Q: How does this starting nanobody sit on its target, slow-type myosin binding protein C?

Target: GSSGSSGTSPPTLLTVDSVTDTTVTMRWRPPDHIGAAGLDGYVLEYCFEGTEDWIVANKDLIDKTKFTITGLPTDAKIFVRVKAVNAAGASEPKYYSQPILVKESGPSSG

Nanobody: QVQLQESGGGLVQPGGSLRLSCIASGRSFSDYDVGWFRQVPGKERTFVSGIRSDDDRTYYVNSVKGRFTISRDRAKNTVYLQMNSLKPEDTAVYYCAAWQRYKSGVYWGQGTQVTVSS

The two are predicted to dock like this:
């Protein structure tokens, strides 16, 4: 099979930028391969730990490589993934490898 | 602003049932995703079940699938959690939460105790 001009590879280097009591900000890098259909943007999804039901976090396609998931319940644990989207559809997801605790405790403390 | 009040908790024997209610006041929460969370002392609050605002699609953690059912009565501005076949490991304080995707903030109730014990 070809990686083809019709498809785009997953985004790369998905990492957590920051966490508050109700938000999680993710950062990533663009796909290594962008096919002939191009790249229209990204969809970021999360699911609560212990479920298998992914929830779309963004209302409109994301045109940057950073996004803040809002309206999260404090103390929840979530898994996150991101997909690149073009006219041919969505790429395979890039998963963040660990659950993320929605609770402000990060390295930004002074 | 939305204010949430849980009710329906109590003491029940293993294998028993309880129905929790989460009633919103002040405003309709028909545009809100609603979830039930539970917390055992000394542990983090964990997700149990949720219901979407737009299509009422439901979510359950695997440990409660087939035993718990979440539902929404939009006319009564209420979300229910029917808990059947209760086990001692379901013992916790249950919290109702409401949030809107794409917006900041989560509204929480004060919690209702569920104790499953012989």
């Amino acid at each position: 099979g070809s990686s083809g001009s019709s498809g785009t590879s997953p985004p790369t280097l998905l990492t957590v930028d920051s966490v508050t009591d109700t938000t999680v900000t993710m950062r990533w890098r663009p796909p290594d391969h962008i096919g002939a259909a191009g790249l229209d943007g990204y969809v970021l999804e999360y699911c609560f730990e212990g479920t298998e039901d992914w929830i779309v976090a963004n209302k409109d396609l994301i045109d940057k490589t950073k996004f803040t998931i809002t309206g999260l319940p404090t103390d929840a644990k979530i898994f996150v993934r991101v997909k690149a989207v073009n006219a041919a559809g969505a790429s395979e997801p890039k998963y963040y490898s660990q659950p993320i605790l929605v609770k402000e405790s990060g390295p930004s403390s002074g | 602003q939305v204010q949430l009040q849980e009710s329906g908790g109590g003491l029940v024997q293993p294998g028993g049932s309880l129905r929790l209610s989460c009633i919103a006041s002040g405003r309709s929460f028909s545009d809100y995703d609603v979830g039930w969370f539970r917390q055992v002392p000394g542990k983090e609050r964990t997700f149990v079940s949720g219901i979407r605002s737009d299509d009422d699609r439901t979510y359950y953690v695997n440990s409660v699938k087939g035993r718990f059912t979440i539902s929404r009565d939009r006319a009564k501005n209420t979300v229910y959690l029917q808990m059947n076949s209760l086990k001692p490991e379901d013992t916790a304080v249950y919290y109702c939460a409401a949030w809107q995707r794409y917006k900041s903030g989560v509204y929480w109730g004060q919690g209702t105790q569920v104790t499953v014990s012989s």

A: Every structure and binding effect described here is predicted rather than measured. Numbering is sequential along each chain, not by an antibody scheme.

The nanobody's framework residues Phe37 and Trp108, with Trp99 and Val106 of the CDR3 loop, gather around target Pro73. Binder Phe47 lies against target Phe48 and Thr51, and binder Glu44 forms a salt bridge with target Lys77. In CDR2, Tyr59 meets target Asp53 and Ile55, while CDR3's Tyr102 reaches target Asn58 and Lys59.

Q: Is Val106Tyr a gain-of-affinity substitution?

A: No, it reduces predicted affinity. Valine rests on target Pro73, whereas the tyrosine variant has no reliable pose. The ring may be too bulky there.

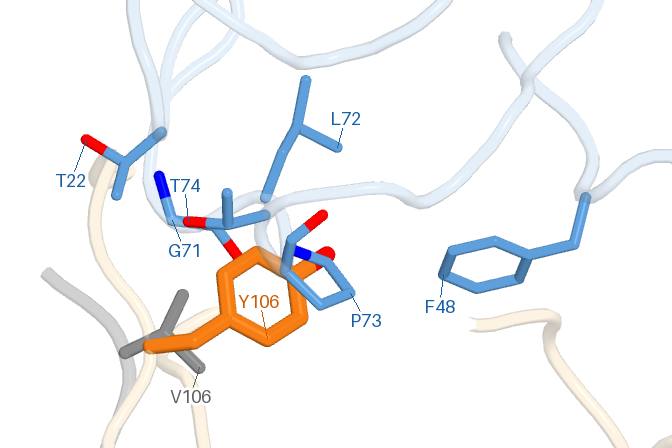
Val106Tyr overlaid on the earlier pose near target Leu72 and Pro73, with the old side chain gray, the new one orange and target residues blue. Throughout, dashed lines are the polar contacts of just the one model drawn; a bond that most other predictions lack is treated as absent in the text.

Q: How would Val106Trp change the interaction with the target?

A: It would be expected to weaken it. A large indole replaces the compact contact with target Pro73, and the binder's placement becomes uncertain, again suggesting crowding.

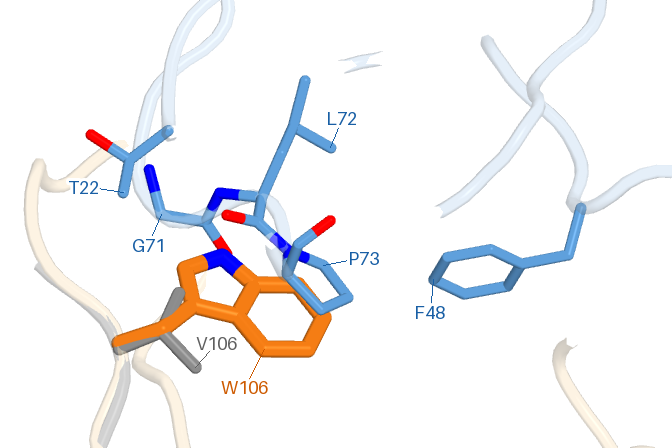
Val106Trp overlaid on the earlier pose near target Thr22 and Pro73.

Q: Would the Tyr102Arg variant be expected to bind less well than the running best?

A: Yes, weaker binding is predicted. Tyrosine lies against target Asn58 and Lys59, but the variant cannot be placed reliably, so its contacts offer no explanation.

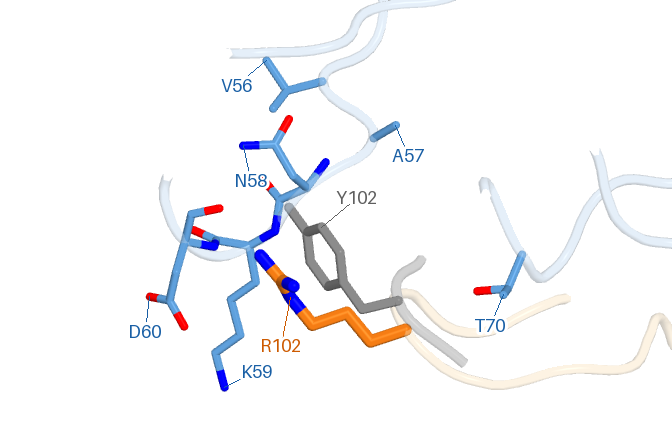
Tyr102Arg overlaid on the earlier pose near target Asn58 and Lys59.

Q: I'm worried Tyr59Ile might wreck binding. Should I be?

A: No, it is predicted to enhance it. Isoleucine keeps the contact with target Asp53 and trades target Ile55 for Thr51, while binder Arg45 gains a salt bridge with target Asp75. A smaller, branched side chain may fit this target loop more closely. This variant becomes the running best.

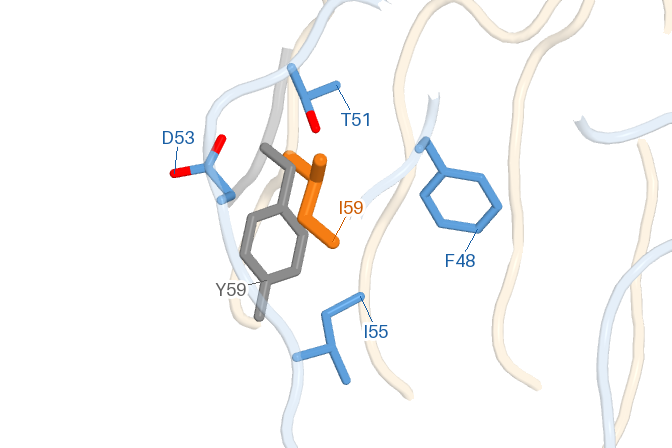
Tyr59Ile beside target Thr51, Asp53 and Ile55.

Q: Is binding enhanced by adding Val106Phe?

A: No, modelled binding is diminished. In the running best, valine touches target Thr22 and Pro73; phenylalanine lies across target Leu72, Pro73 and Thr74. The ring finds a surface, but may cover polar groups without offering them hydrogen bonds.

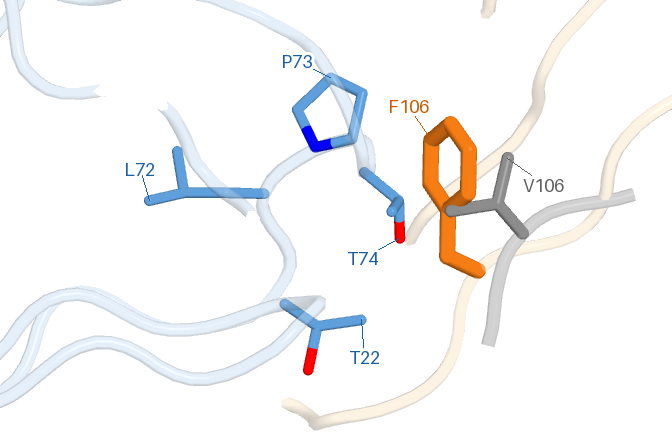
Val106Phe beside target Leu72, Pro73 and Thr74.

Q: What's the binding outcome of Tyr102Ser?

A: A predicted reduction. Tyrosine leans on target Lys59, whereas serine only grazes target Thr70. An aromatic ring can cover the hydrocarbon stretch of a lysine, and serine is probably too short to do so.

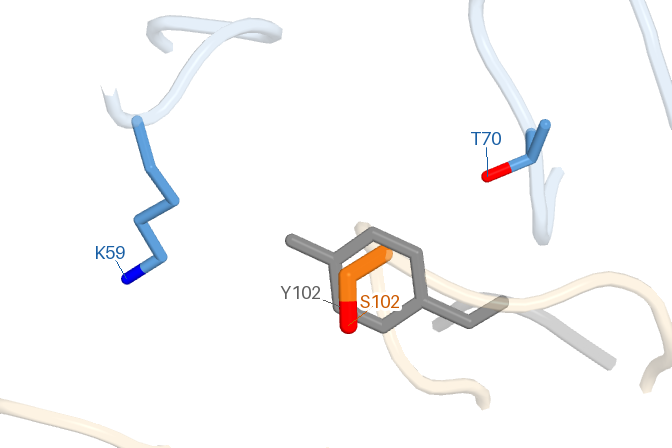
Tyr102Ser with target Lys59 and Thr70.

Q: Is Ile59Phe + Tyr102Arg a gain-of-affinity pair?

A: No, it sharply reduces predicted affinity. It replaces both the isoleucine against target Thr51 and Asp53 and the tyrosine against target Lys59, and no dependable pose emerges. This variant alone cannot apportion the loss.

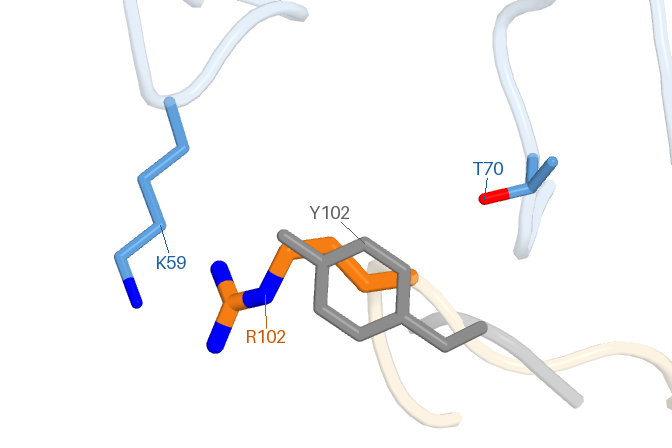
Tyr102Arg, one of the pair, with target Lys59 and Thr70.

Q: How would Val106Lys change the interaction?

A: It would greatly weaken the modelled interaction. Valine fits against target Thr22 and Pro73; with lysine, the complex is poorly defined. A long, charged side chain may be costly to accommodate there.

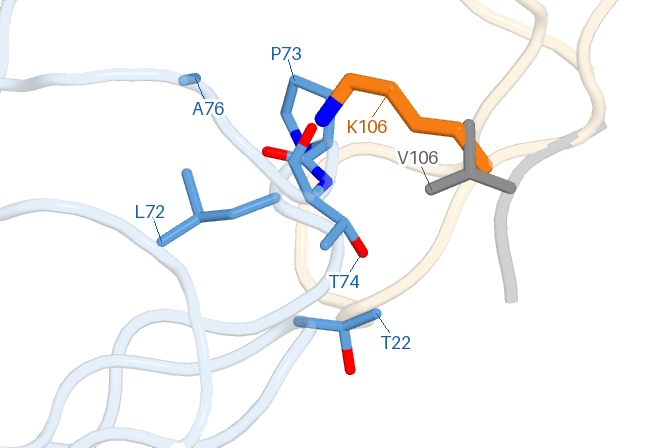
Val106Lys overlaid on the earlier pose near target Thr22, Pro73 and Thr74.

Q: Would weaker binding be expected from Tyr102Arg alone, now that the binder carries Ile59?

A: No, comparable binding is predicted. Arginine preserves the contact with target Lys59 and adds backbone hydrogen bonding with target Thr70, with no net benefit, so tyrosine stays. Its effect evidently depends on the background, and the paired variant's large loss now points to binder Phe59, alone or in combination.

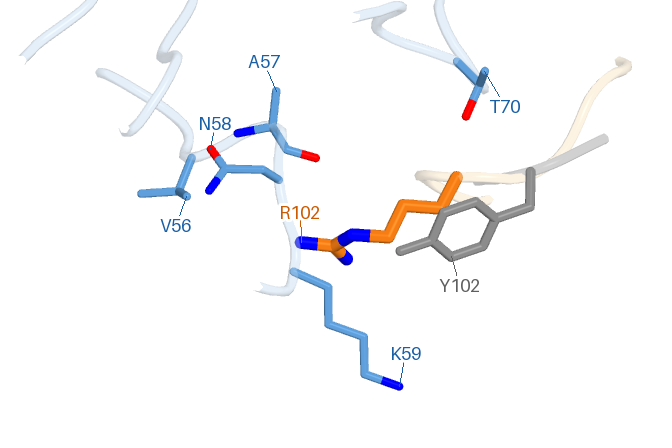
Tyr102Arg beside target Asn58, Lys59 and Thr70.

Q: Is binding enhanced by the Tyr102Phe variant?

A: No, predicted binding is essentially unaltered. Either ring rests on target Lys59, suggesting that the hydroxyl contributes little. The running best keeps tyrosine.

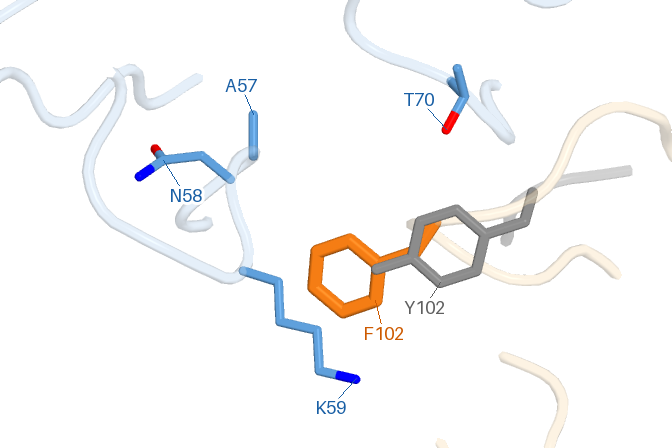
Tyr102Phe beside target Asn58 and Lys59.

Q: What's the binding outcome of Trp99Ser?

A: A large computed reduction. Tryptophan covers target Gly71 and Pro73, and the serine variant has no convincing placement. Exposed glycine backbone and a proline ring suit a broad aromatic face, so serine probably removes a central support.

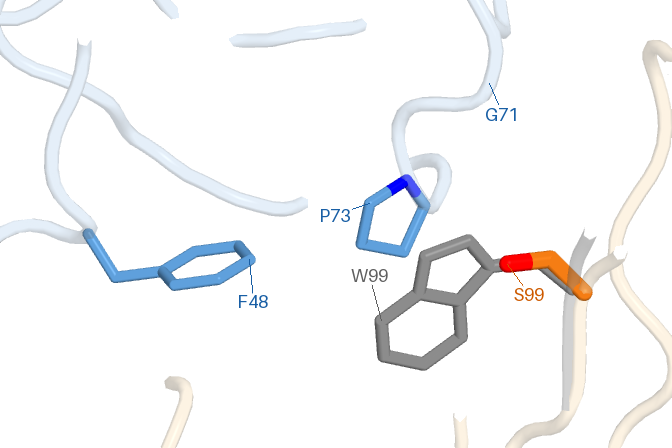
Trp99Ser overlaid on the earlier pose near target Phe48, Gly71 and Pro73.

Q: Is Val106Asn a gain-of-affinity substitution?

A: Yes, predicted affinity improves. Valine's packing against target Thr22 and Pro73 gives way to hydrogen bonds with the backbone of target Leu72 and with target Thr74. Asparagine seems small enough to fit while satisfying polar groups that valine cannot. The running best is now Tyr59Ile + Val106Asn.

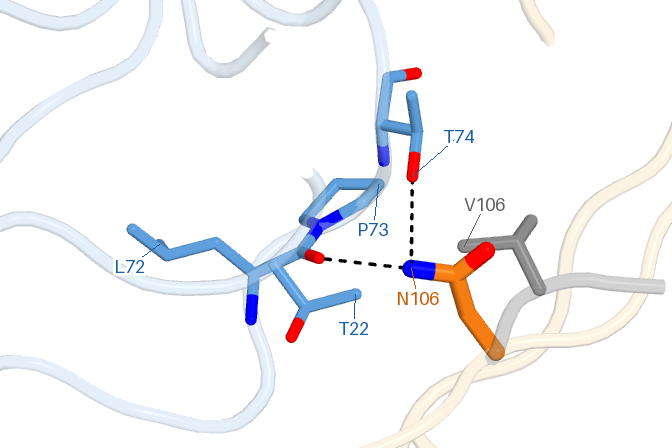
Val106Asn beside target Leu72, Pro73 and Thr74.

Q: How would Tyr102His + Asn106Arg change the interaction?

A: It would be expected to weaken it greatly. The residues contacting target Lys59, Leu72 and Thr74 are replaced, and no trustworthy pose remains. Arginine at binder position 106 may share lysine's difficulty, but neither substitution is isolated.

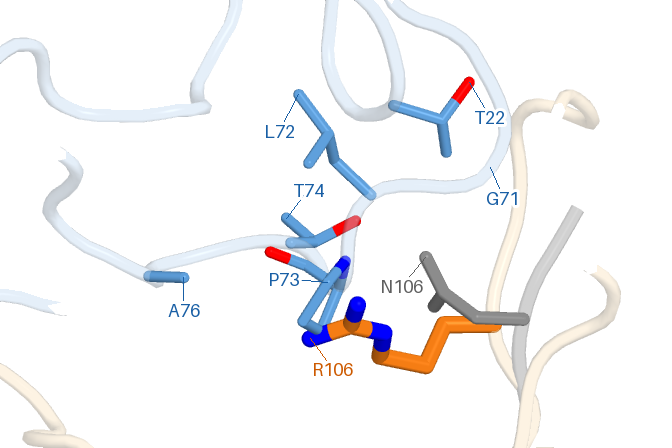
Asn106Arg, one of the pair, overlaid on the earlier pose near target Leu72 and Thr74.

Q: Would the Ile59Tyr reversion be expected to bind less well than the running best?

A: Yes, weaker binding is predicted. Isoleucine here touches target Thr51, Asp53 and Ile55. Tyrosine loses target Thr51, and binder Asn106 loses its hydrogen bond to target Thr74. Isoleucine is thus favored in both backgrounds, perhaps through its closer fit.

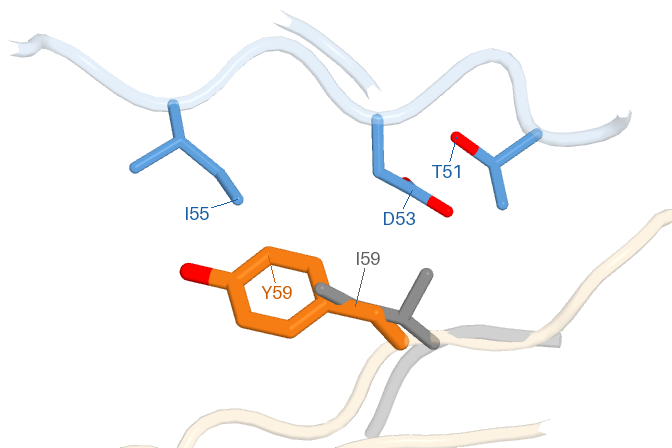
Ile59Tyr with target Thr51, Asp53 and Ile55.

Q: I'm worried Tyr102Ile might wreck binding. Should I be?

A: Binding is predicted to worsen, yes. Isoleucine gives up tyrosine's hold on target Lys59 without finding a stable partner, and binder Lys103 loses its backbone hydrogen bond with target Gly71. Gains elsewhere, including a salt bridge from binder Lys65 to target Asp53, apparently fail to compensate.

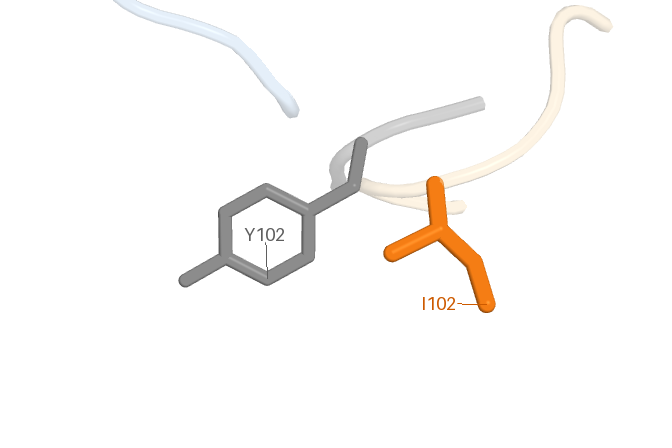
Tyr102Ile, with the old binder overlaid on the new pose and no target residue near enough to draw.

Q: Is binding enhanced by the Ile59Val + Tyr102Ile variant?

A: No, computed binding is greatly diminished. Valine keeps target Thr51 and Asp53 but loses Ile55. Binder position 102 exchanges packing on target Lys59 for a backbone hydrogen bond to target Thr70, and binder Arg101 gains one too. The drop exceeds that of Tyr102Ile alone, suggesting that valine's shorter reach adds a cost in this combination.

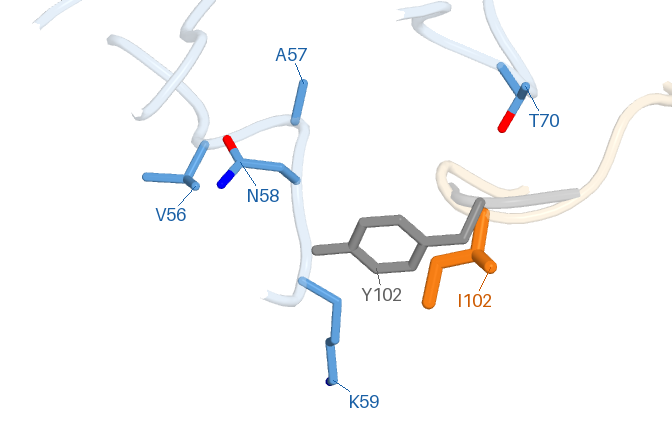
Tyr102Ile, one of the pair, with target Lys59 and Thr70.

Q: What's the binding outcome of Tyr102Thr + Gly105Arg?

A: A predicted improvement, and both are carried forward. Before, tyrosine rests on target Lys59 and glycine just brushes target Thr22; neither replacement touches the target consistently. Instead, binder Arg101 and Ser104 gain backbone hydrogen bonds to target Thr70 and Thr22 respectively, while binder Asn106 loses its bond to target Thr74. CDR3 may settle differently, but the contacts don't fully explain the gain, and neither substitution can be credited alone.

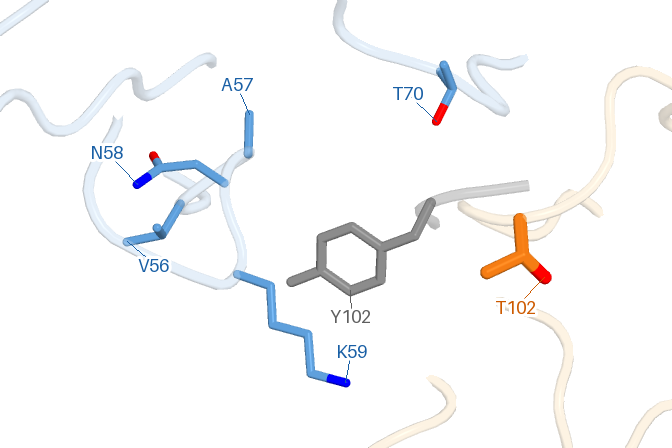
Tyr102Thr, one of the pair, with target Lys59 and Thr70.

Q: Which design is best overall?

A: Tyr59Ile + Tyr102Thr + Gly105Arg + Val106Asn, which has a confidently modelled interface and is predicted to bind far better than the start.

Its sequence: QVQLQESGGGLVQPGGSLRLSCIASGRSFSDYDVGWFRQVPGKERTFVSGIRSDDDRTIYVNSVKGRFTISRDRAKNTVYLQMNSLKPEDTAVYYCAAWQRTKSRNYWGQGTQVTVSS

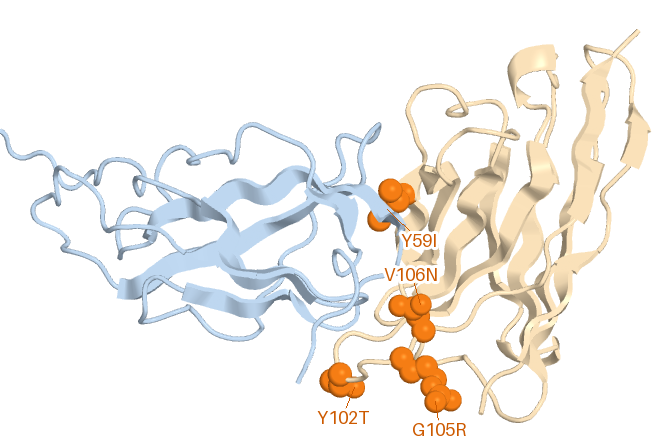
The final complex, with the target pale blue, the binder pale orange and side chains that differ from the start as orange spheres.

Q: What does this target want from a binder?

A: The predictions favor aromatic packing around target Pro73 and Phe48, supplied by binder Phe37, Phe47, Trp99 and Trp108. Beside it, binder Glu44 and Arg45 pair with the opposite charges of target Lys77 and Asp75. Of these binder positions, only Trp99 is probed by substitution, and shrinking it to serine is very costly.

At binder position 59, they favor isoleucine over an aromatic ring against target Thr51, Asp53 and Ile55. At binder position 106, they favor a compact amide that can hydrogen bond to the backbone of target Leu72, and disfavor aromatic or long, positively charged side chains.

Binder position 102 depends on context. Phenylalanine and arginine are tolerated where they keep contact with target Lys59, serine and isoleucine fare worse, and threonine is supported only alongside binder Arg105. Extra hydrogen bonds alone do not ensure better predicted binding, so CDR3 substitutions are best judged together with their neighbors.